User: The target is a FaeA-like family protein from Yersinia intermedia, and the binder is an 80-residue minibinder.

Target: MQKEAVKTARSERQVTQVYGVLSTLCAQRYGPDGEIPPQSAWPKTRDIADLCDISIYLSRQVLLTLVARCKVQVTPHSINNSLRWFIIENKGTVVQGE

Starting design: NNLSLKEIRERLKELYEIVEKYRPRATSDLARSMYKDLRKMYLDTESWLEAGTLGRDDALEILEGFRRMVDEYVRVVLNQ

Co-folded model of the target and the binder:
């Protein structure tokens, strides 16, 4: 009955799926020295939506949830009509002394 | 289509007004669940448009999806 209805509430499985797909796309885009590419080369909301087979709305909603969780960064404005997304590198090595 | 962001926002609002118009008749579990989903989707999308962070092509696709969901919601509500 809801087969074609877009579920607007996310589940943790969808969050994990979106993060995993974005991580894979980002891994393909690092520069030779491991630097983050220019923002124009970052994945688009549609790239995630297509690979996860979810709507644009759900893709963006989950990506924004990941931004709120500090797992993903987003461009402040659209670039070629889409926000751009990139994983946040884990900064787990905190140098105490700050 | 050639809809501007302003026109897309206006059409989203018109569709959401239909959602609220039918809310008093949305008494089944399914209809109530669809209402919650539509309300969240509308409020999220409106917030993104207000912030200026939703591009026109994405907004247009959201509008098209929202229209289909509203159509189905109305059918569910009318068929109880």
């Amino acid at each position: 009955m809801q087969k074609e209805a877009v579920k607007t509430a996310r589940s943790e499985r969808q969050v994990t799926q979106v993060y995993g797909v974005l991580s894979t796309l980002c891994a393909q885009r690092y520069g030779p020295d491991g630097e983050i590419p220019p923002q124009s080369a970052w994945p688009k909301t549609r790239d995630i939506a297509d690979l996860c087979d979810i709507s644009i709305y759900l893709s963006r909603q989950v990506l924004l949830t990941l931004v709120a969780r500090c797992k993903v960064q987003v461009t402040p404005h659209s670039i070629n009509n889409s926000l751009r997304w990139f994983i946040i590198e884990n900064k787990g090595t905190v140098v105490q002394g700050e | 289509n050639n809809l501007s962001l302003k026109e897309i926002r206006e059409r989203l609002k018109e569709l959401y007004e239909i959602v609220e118009k039918y809310r008093p008749r949305a008494t089944s579990d399914l209809a109530r669940s669809m209402y919650k989903d539509l309300r969240k989707m509308y409020l999220d999308t409106e917030s993104w448009l207000e912030a200026g962070t939703l591009g026109r092509d994405d907004a247009l696709e959201i509008l098209e999806g929202f229209r289909r969901m509203v159509d189905e919601y109305v059918r569910v509500v009318l068929n109880q």

How does the design sit?

Reply: Its second and third helices and their connecting loop meet a largely helical target patch, including Arg46, Ile56, Tyr57 and Arg60. All structures and binding effects here are computed predictions, not measurements. Each round mutates the best binder so far, the parent sequence, and is compared with it.

User: What do p.Ser33Gln, p.Met41Leu and p.Trp48Thr do together?

Reply: In helix 2, Ser33 grazes target Gln2, Met41 rests on target Tyr57, and Trp48 covers target Tyr57, Arg60, Gln61 and Leu64. Predicted binding is greatly reduced, with no reliable pose. Threonine probably cannot replace the broad indole ring, though the other mutations may contribute.

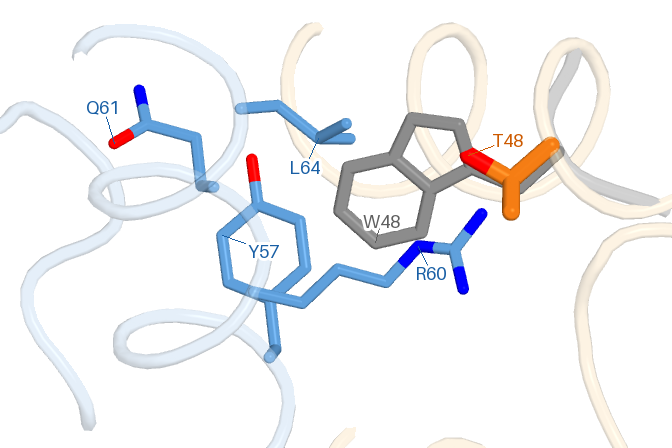
The p.Trp48Thr variant is overlaid on the parent pose near target Tyr57, Arg60, Gln61 and Leu64, with old side chains gray, new ones orange and target residues blue throughout. In every panel, a dashed line is a polar contact in that particular model; some don't hold up in repeat predictions, and the text doesn't count them.

User: And p.Leu54Val with p.Glu61Gln?

Reply: Loop residue Leu54 leans on target Arg60, while Glu61 in helix 3 forms a salt bridge with target Arg46 and touches target Ile56. The predicted effect is strongly negative, and placement becomes uncertain. Lost charge, shorter reach or both could be responsible.

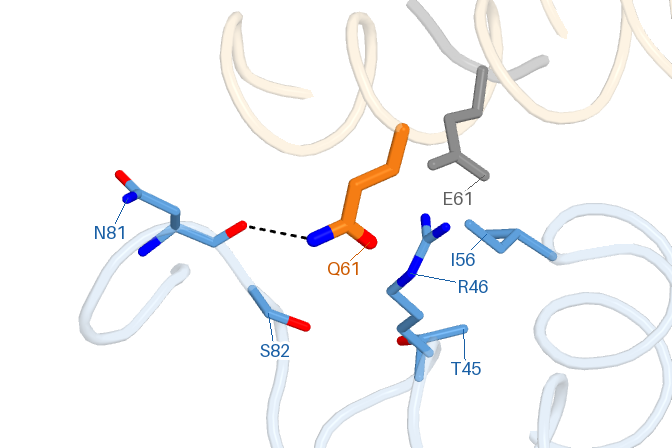
Here p.Glu61Gln appears with target Arg46 and Ile56.

User: What about p.Asp37Leu?

Reply: Asp37, in helix 2, has no lasting target contact. The modelled interaction gets much weaker, with no dependable pose. The contacts don't explain why.

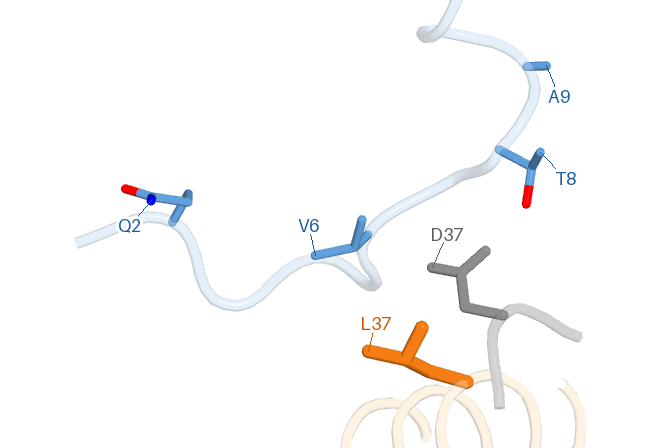
Target Gln2, Val6, Thr8 and Ala9 accompany p.Asp37Leu.

User: How do p.Met34Phe, p.Glu61Leu and p.Ile62Thr fare?

Reply: Met34 has no regular partner, Glu61 pairs with target Arg46, and Ile62 in helix 3 nestles against target Ile56 and Tyr57. The combination is computed to be highly unfavorable and cannot be placed reliably. It removes both a charge and nonpolar surface, and either might matter.

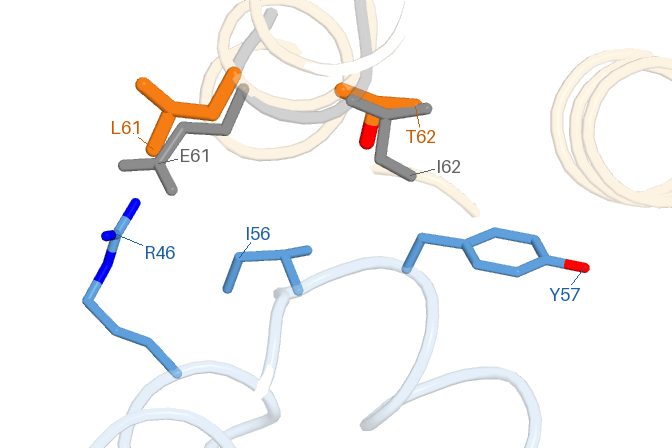
An overlay on the parent pose shows p.Glu61Leu and p.Ile62Thr by target Arg46, Ile56 and Tyr57.

User: What happens with p.Thr45Ser and p.Gly55Arg?

Reply: Binder Thr45 skims target Tyr57, and Gly55 brushes target loop residues Ser78 and Asn81. Predicted binding is sharply reduced, leaving the pose unresolved. Another positive charge may suit this arginine-bearing site poorly, but neither mutation is isolated.

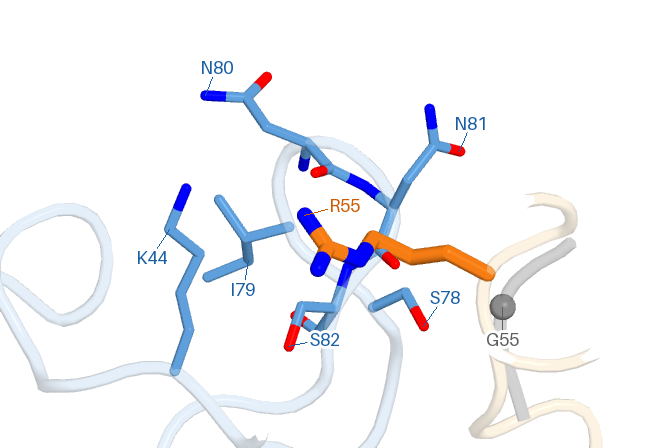
Laid onto the parent pose, p.Gly55Arg appears near target Ser78, Asn81 and Ser82.

User: And p.Leu54Gln alone?

Reply: Leu54 lies against target Arg60. The predicted effect is heavily negative, with no trustworthy placement. Leucine's shape and nonpolar surface may suit the hydrocarbon part of arginine better than an amide does.

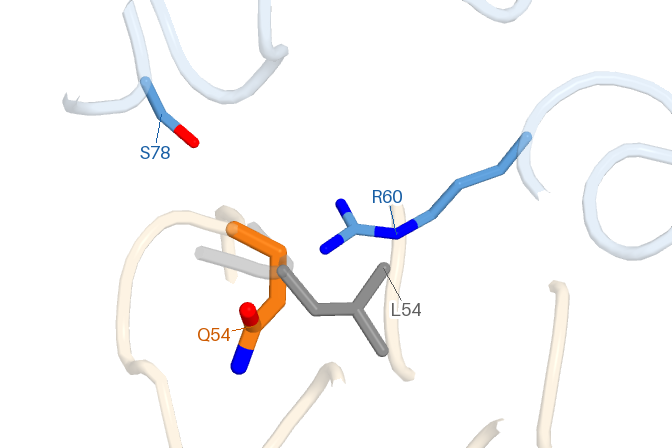
The overlay places p.Leu54Gln on the parent pose beside target Arg60 and Ser78.

User: What does p.Ile62Leu do?

Reply: Ile62 contacts target Ile56 and Tyr57. The modelled interaction gets far weaker, and the pose is uncertain. Leucine is similarly hydrophobic but branches farther from the backbone, so precise shape seems to matter.

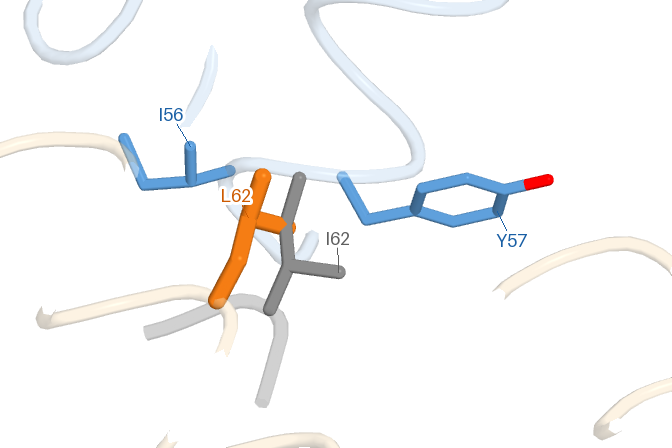
Target Ile56 and Tyr57 are drawn with p.Ile62Leu.

User: How about p.Asp37Lys, p.Leu54Met and p.Asp58Asn?

Reply: Asp37 lacks a stable partner, Leu54 meets target Arg60, and Asp58 in helix 3 touches target Ile56. This set is computed to be very unfavorable, with no credible pose. Mutations at 37 and 54 have already been costly alone, so Asn58 cannot be singled out.

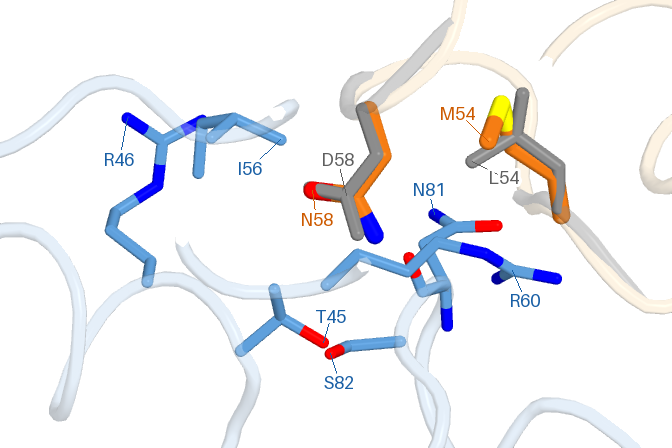
Overlaid on the parent pose, p.Asp58Asn and p.Leu54Met appear with target Arg46, Ile56 and Arg60.

User: And p.Gly55Asp with p.Glu61Asp?

Reply: Gly55 lightly touches target Ser78 and Asn81, while Glu61 engages target Arg46 and Ile56. Predicted binding is improved, and this becomes the parent sequence. Asp55 rests against target Asn81 and hydrogen-bonds to the backbone of target Ser82. Asp61 keeps glutamate's contacts, while binder Thr53 loses touch with target Leu83. The new loop contacts may help, though credit cannot be divided.

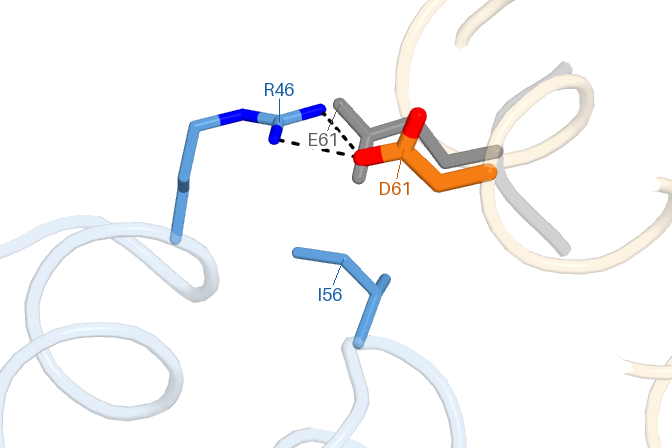
This view shows p.Glu61Asp with target Arg46 and Ile56.

User: What follows from p.Asp61Met?

Reply: Asp61 holds a salt bridge to target Arg46 and touches target Ile56. Predicted binding is severely reduced, and no reliable pose emerges. Methionine cannot pair with arginine's charge, which suggests the acid matters.

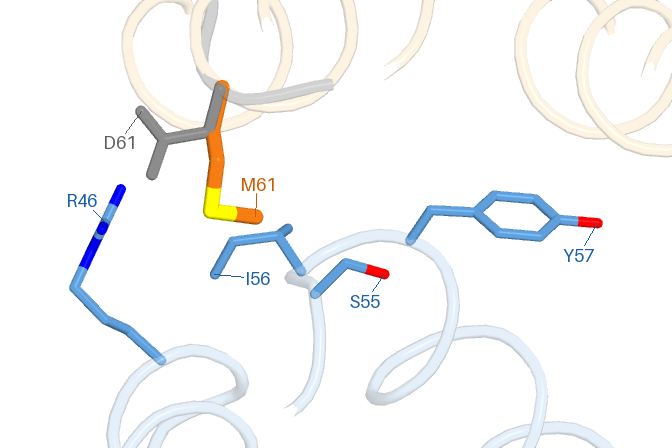
On the parent pose, the p.Asp61Met overlay sits near target Arg46 and Ile56.

User: And p.Thr53Met?

Reply: Thr53, in the loop, hydrogen-bonds to target Arg60 through both backbone and side chain. The mutation is computed to be strongly unfavorable. Met53 keeps the backbone bond and reaches target Leu83, but that apparently cannot make up for the missing hydroxyl.

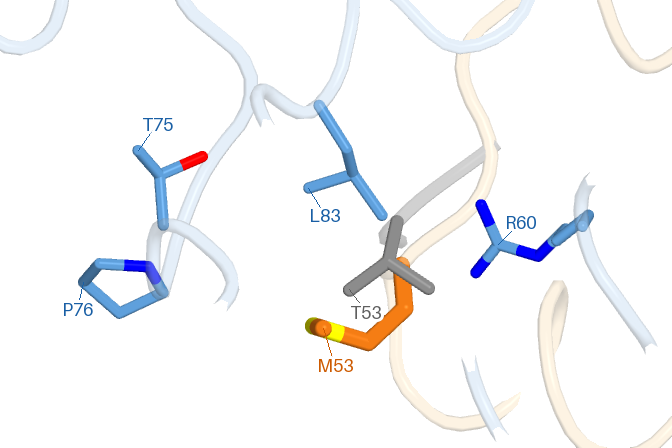
Target Arg60, Pro76 and Leu83 are shown around p.Thr53Met.

User: What about p.Glu10Arg, p.Glu17Arg and p.Asp58Glu?

Reply: Glu10 and Glu17, in helix 1, make no persistent target contact. Asp58 now forms a salt bridge with target Arg46 and touches target Ile56. The modelled interaction gets stronger, and all three mutations enter the parent sequence. The new arginines have no regular partners, and Glu58 keeps only the Ile56 contact. Thr53 regains target Leu83, while Asp55 loses its bond to target Ser82. These shifts don't clearly explain the gain.

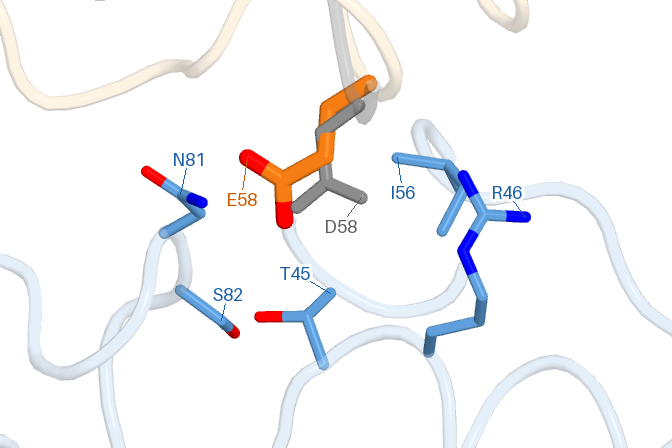
The close-up shows p.Asp58Glu with target Arg46, Ile56 and Asn81.

User: How do p.Asp44Tyr, p.Thr45Val and p.Asp61Met turn out?

Reply: In helix 2, Asp44 rests against and hydrogen-bonds to target Tyr57, which Thr45 grazes. Asp61 pairs with target Arg46. The predicted effect is strongly negative, and placement is unreliable. Met61 was already costly alone, so this says little about the other two.

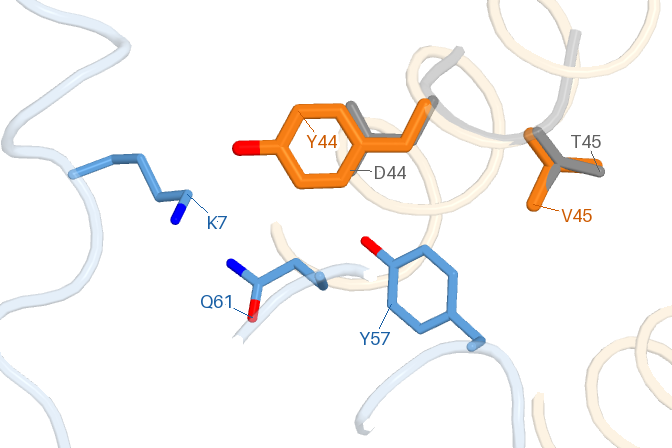
Superimposed on the parent pose, p.Asp44Tyr and p.Thr45Val appear with target Lys7, Tyr57 and Gln61.

User: And p.Trp48Asp?

Reply: Trp48 spans target Tyr57, Arg60, Gln61 and Leu64. Predicted binding is drastically reduced, without a dependable pose. Like threonine, aspartate probably covers too little of this patch, even with an arginine nearby to attract it.

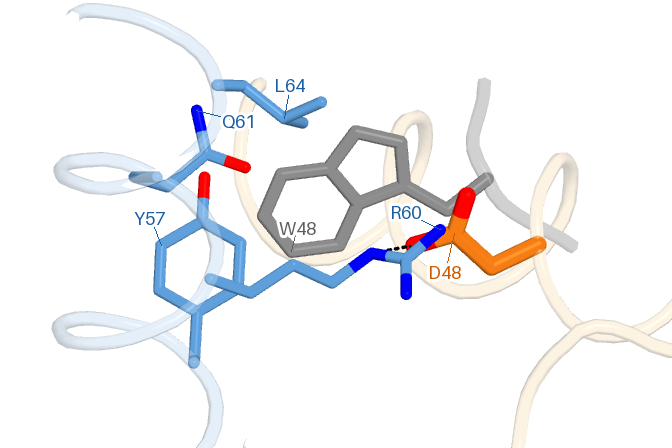
Target Tyr57, Arg60, Gln61 and Leu64 frame p.Trp48Asp.

User: What of p.Lys40Tyr, p.Asp57Gln and p.Glu58Lys?

Reply: Lys40 in helix 2 contacts target Gln61. In helix 3, Asp57 skims target Arg46 and Glu58 meets target Ile56. The modelled interaction gets much weaker, and the pose is unresolved. Removing one acid and reversing another's charge near Arg46 is a plausible cause, though Tyr40 may contribute.

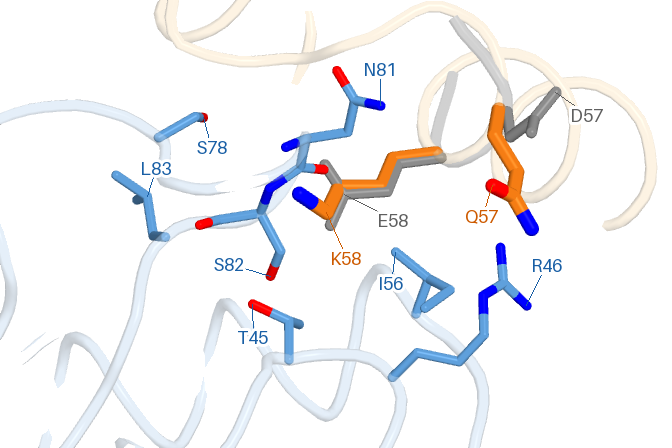
The parent pose carries overlaid p.Glu58Lys and p.Asp57Gln near target Arg46 and Ile56.

User: And p.Leu54Ala, p.Asp55Arg and p.Asp61Ala?

Reply: Leu54 now only brushes target Arg60, Asp55 rests on target Asn81, and Asp61 bridges to target Arg46. Together they are computed to be highly unfavorable, with no convincing placement. The lost salt bridge might suffice, but each mutation resembles an earlier setback.

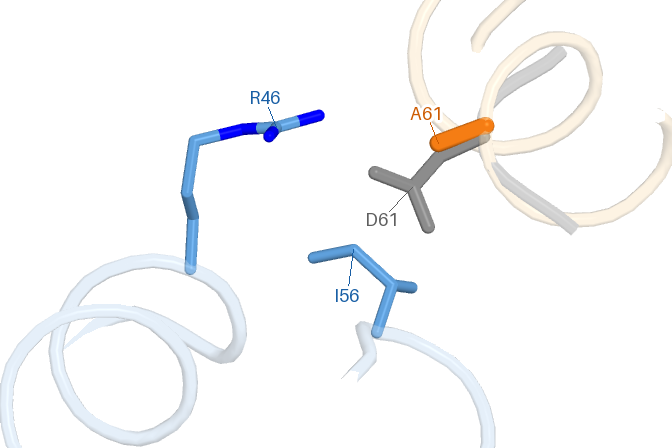
Target Arg46 and Ile56 appear with p.Asp61Ala, overlaid on the parent pose.

User: What do p.Thr45Ala and p.Thr53Leu do?

Reply: Binder Thr45 grazes target Tyr57, while Thr53 hydrogen-bonds to target Arg60 and touches target Leu83. Predicted binding is greatly reduced. Ala45 has no lasting contact, and Leu53 retains only the backbone bond. As with methionine, the lost hydroxyl is a likely cause, although Ala45 could add to it.

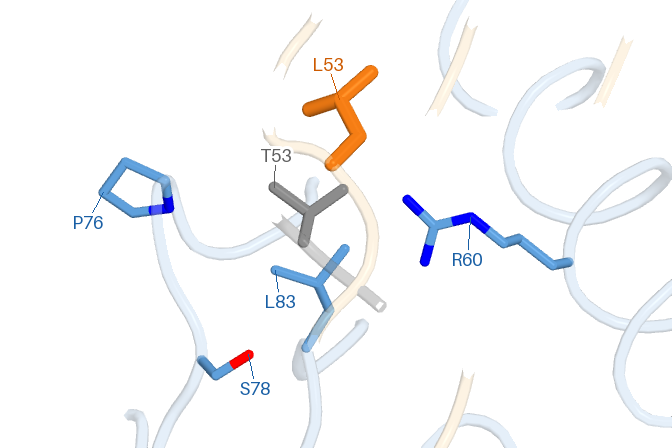
Here p.Thr53Leu is drawn with target Arg60 and Leu83.

User: How about p.Gly65Asp?

Reply: Gly65, in helix 3, has no consistent target contact. The predicted effect is positive, so the parent sequence takes this mutation. Asp65 lightly touches target Ser55, and binder Asp57 gains a salt bridge with target Arg46. Replacing flexible glycine may steady the helix, or the added acid may suit the basic site.

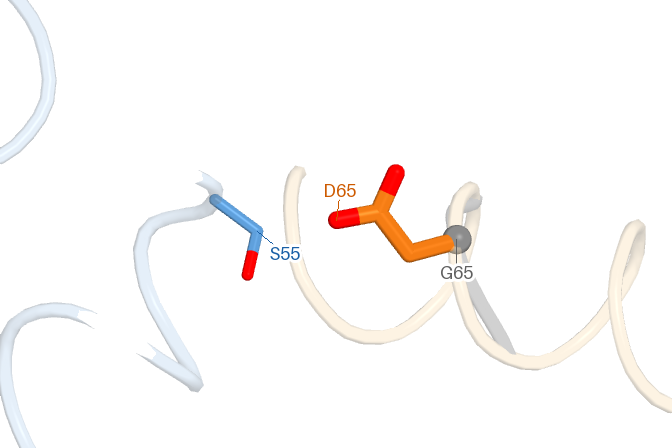
With the old binder laid onto the new pose, p.Gly65Asp appears beside target Ser55.

User: And p.Arg75Val?

Reply: Arg75, late in helix 3, has no regular target partner. Predicted binding is essentially unchanged, and the parent sequence stays. Valine finds no partner either, which probably explains the indifference.

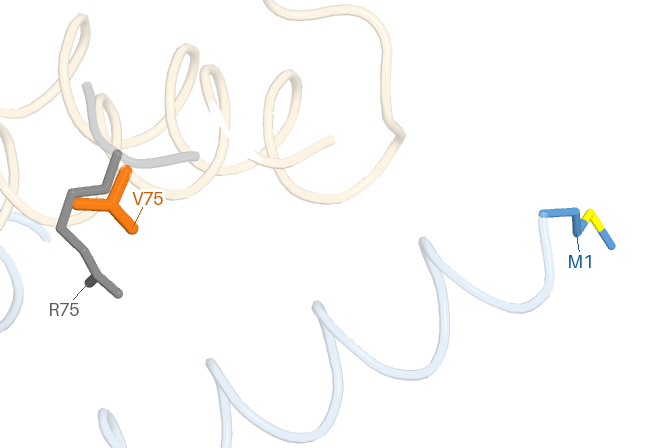
Target Met1 is shown with p.Arg75Val.

User: Which design is best overall?

Reply: It carries p.Glu10Arg, p.Glu17Arg, p.Gly55Asp, p.Asp58Glu, p.Glu61Asp and p.Gly65Asp. Its predicted binding is greatly improved over the start, and its interface is confidently modelled.

Final design: NNLSLKEIRRRLKELYRIVEKYRPRATSDLARSMYKDLRKMYLDTESWLEAGTLDRDEALDILEDFRRMVDEYVRVVLNQ

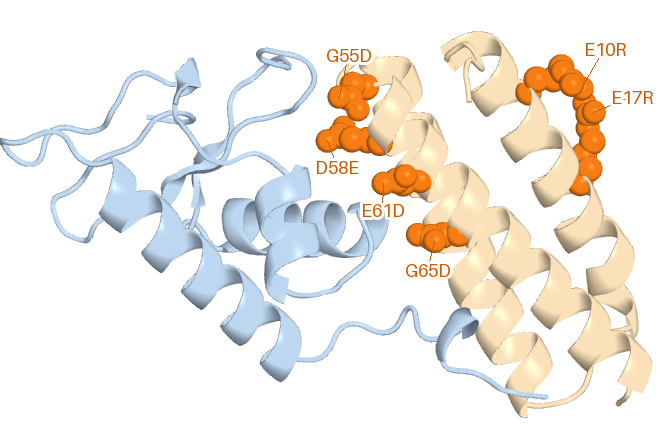
The whole final complex shows the target in pale blue, the binder in pale orange and side chains differing from the start as orange spheres.

User: So what does this target want from a binder?

Reply: The predictions favor acids around target Arg46, combined with closely fitted nonpolar contacts. Binder position 61 wants a carboxylate, and Asp57 joins it in pairing with that arginine. Broad, aromatic Trp48 covers target Tyr57, Arg60, Gln61 and Leu64, while Ile62 fits target Ile56 and Tyr57. Target Arg60 is best served by Thr53's hydroxyl and neighboring Leu54. Asp65 helps on its own, whereas Asp55 and Glu58 gain only alongside other mutations. Met41 and Asp44 also meet target Tyr57, but neither is tested alone.

The predictions argue against neutralizing 61, putting small polar residues at 48, making 53 hydrophobic, or replacing Leu54 or Ile62, even conservatively. Positive charges at 55 and 58 look risky, though only combinations support that. Asp37, which touches target Thr8 in the final model, is also worth keeping: a position with no apparent partner is not always free to change.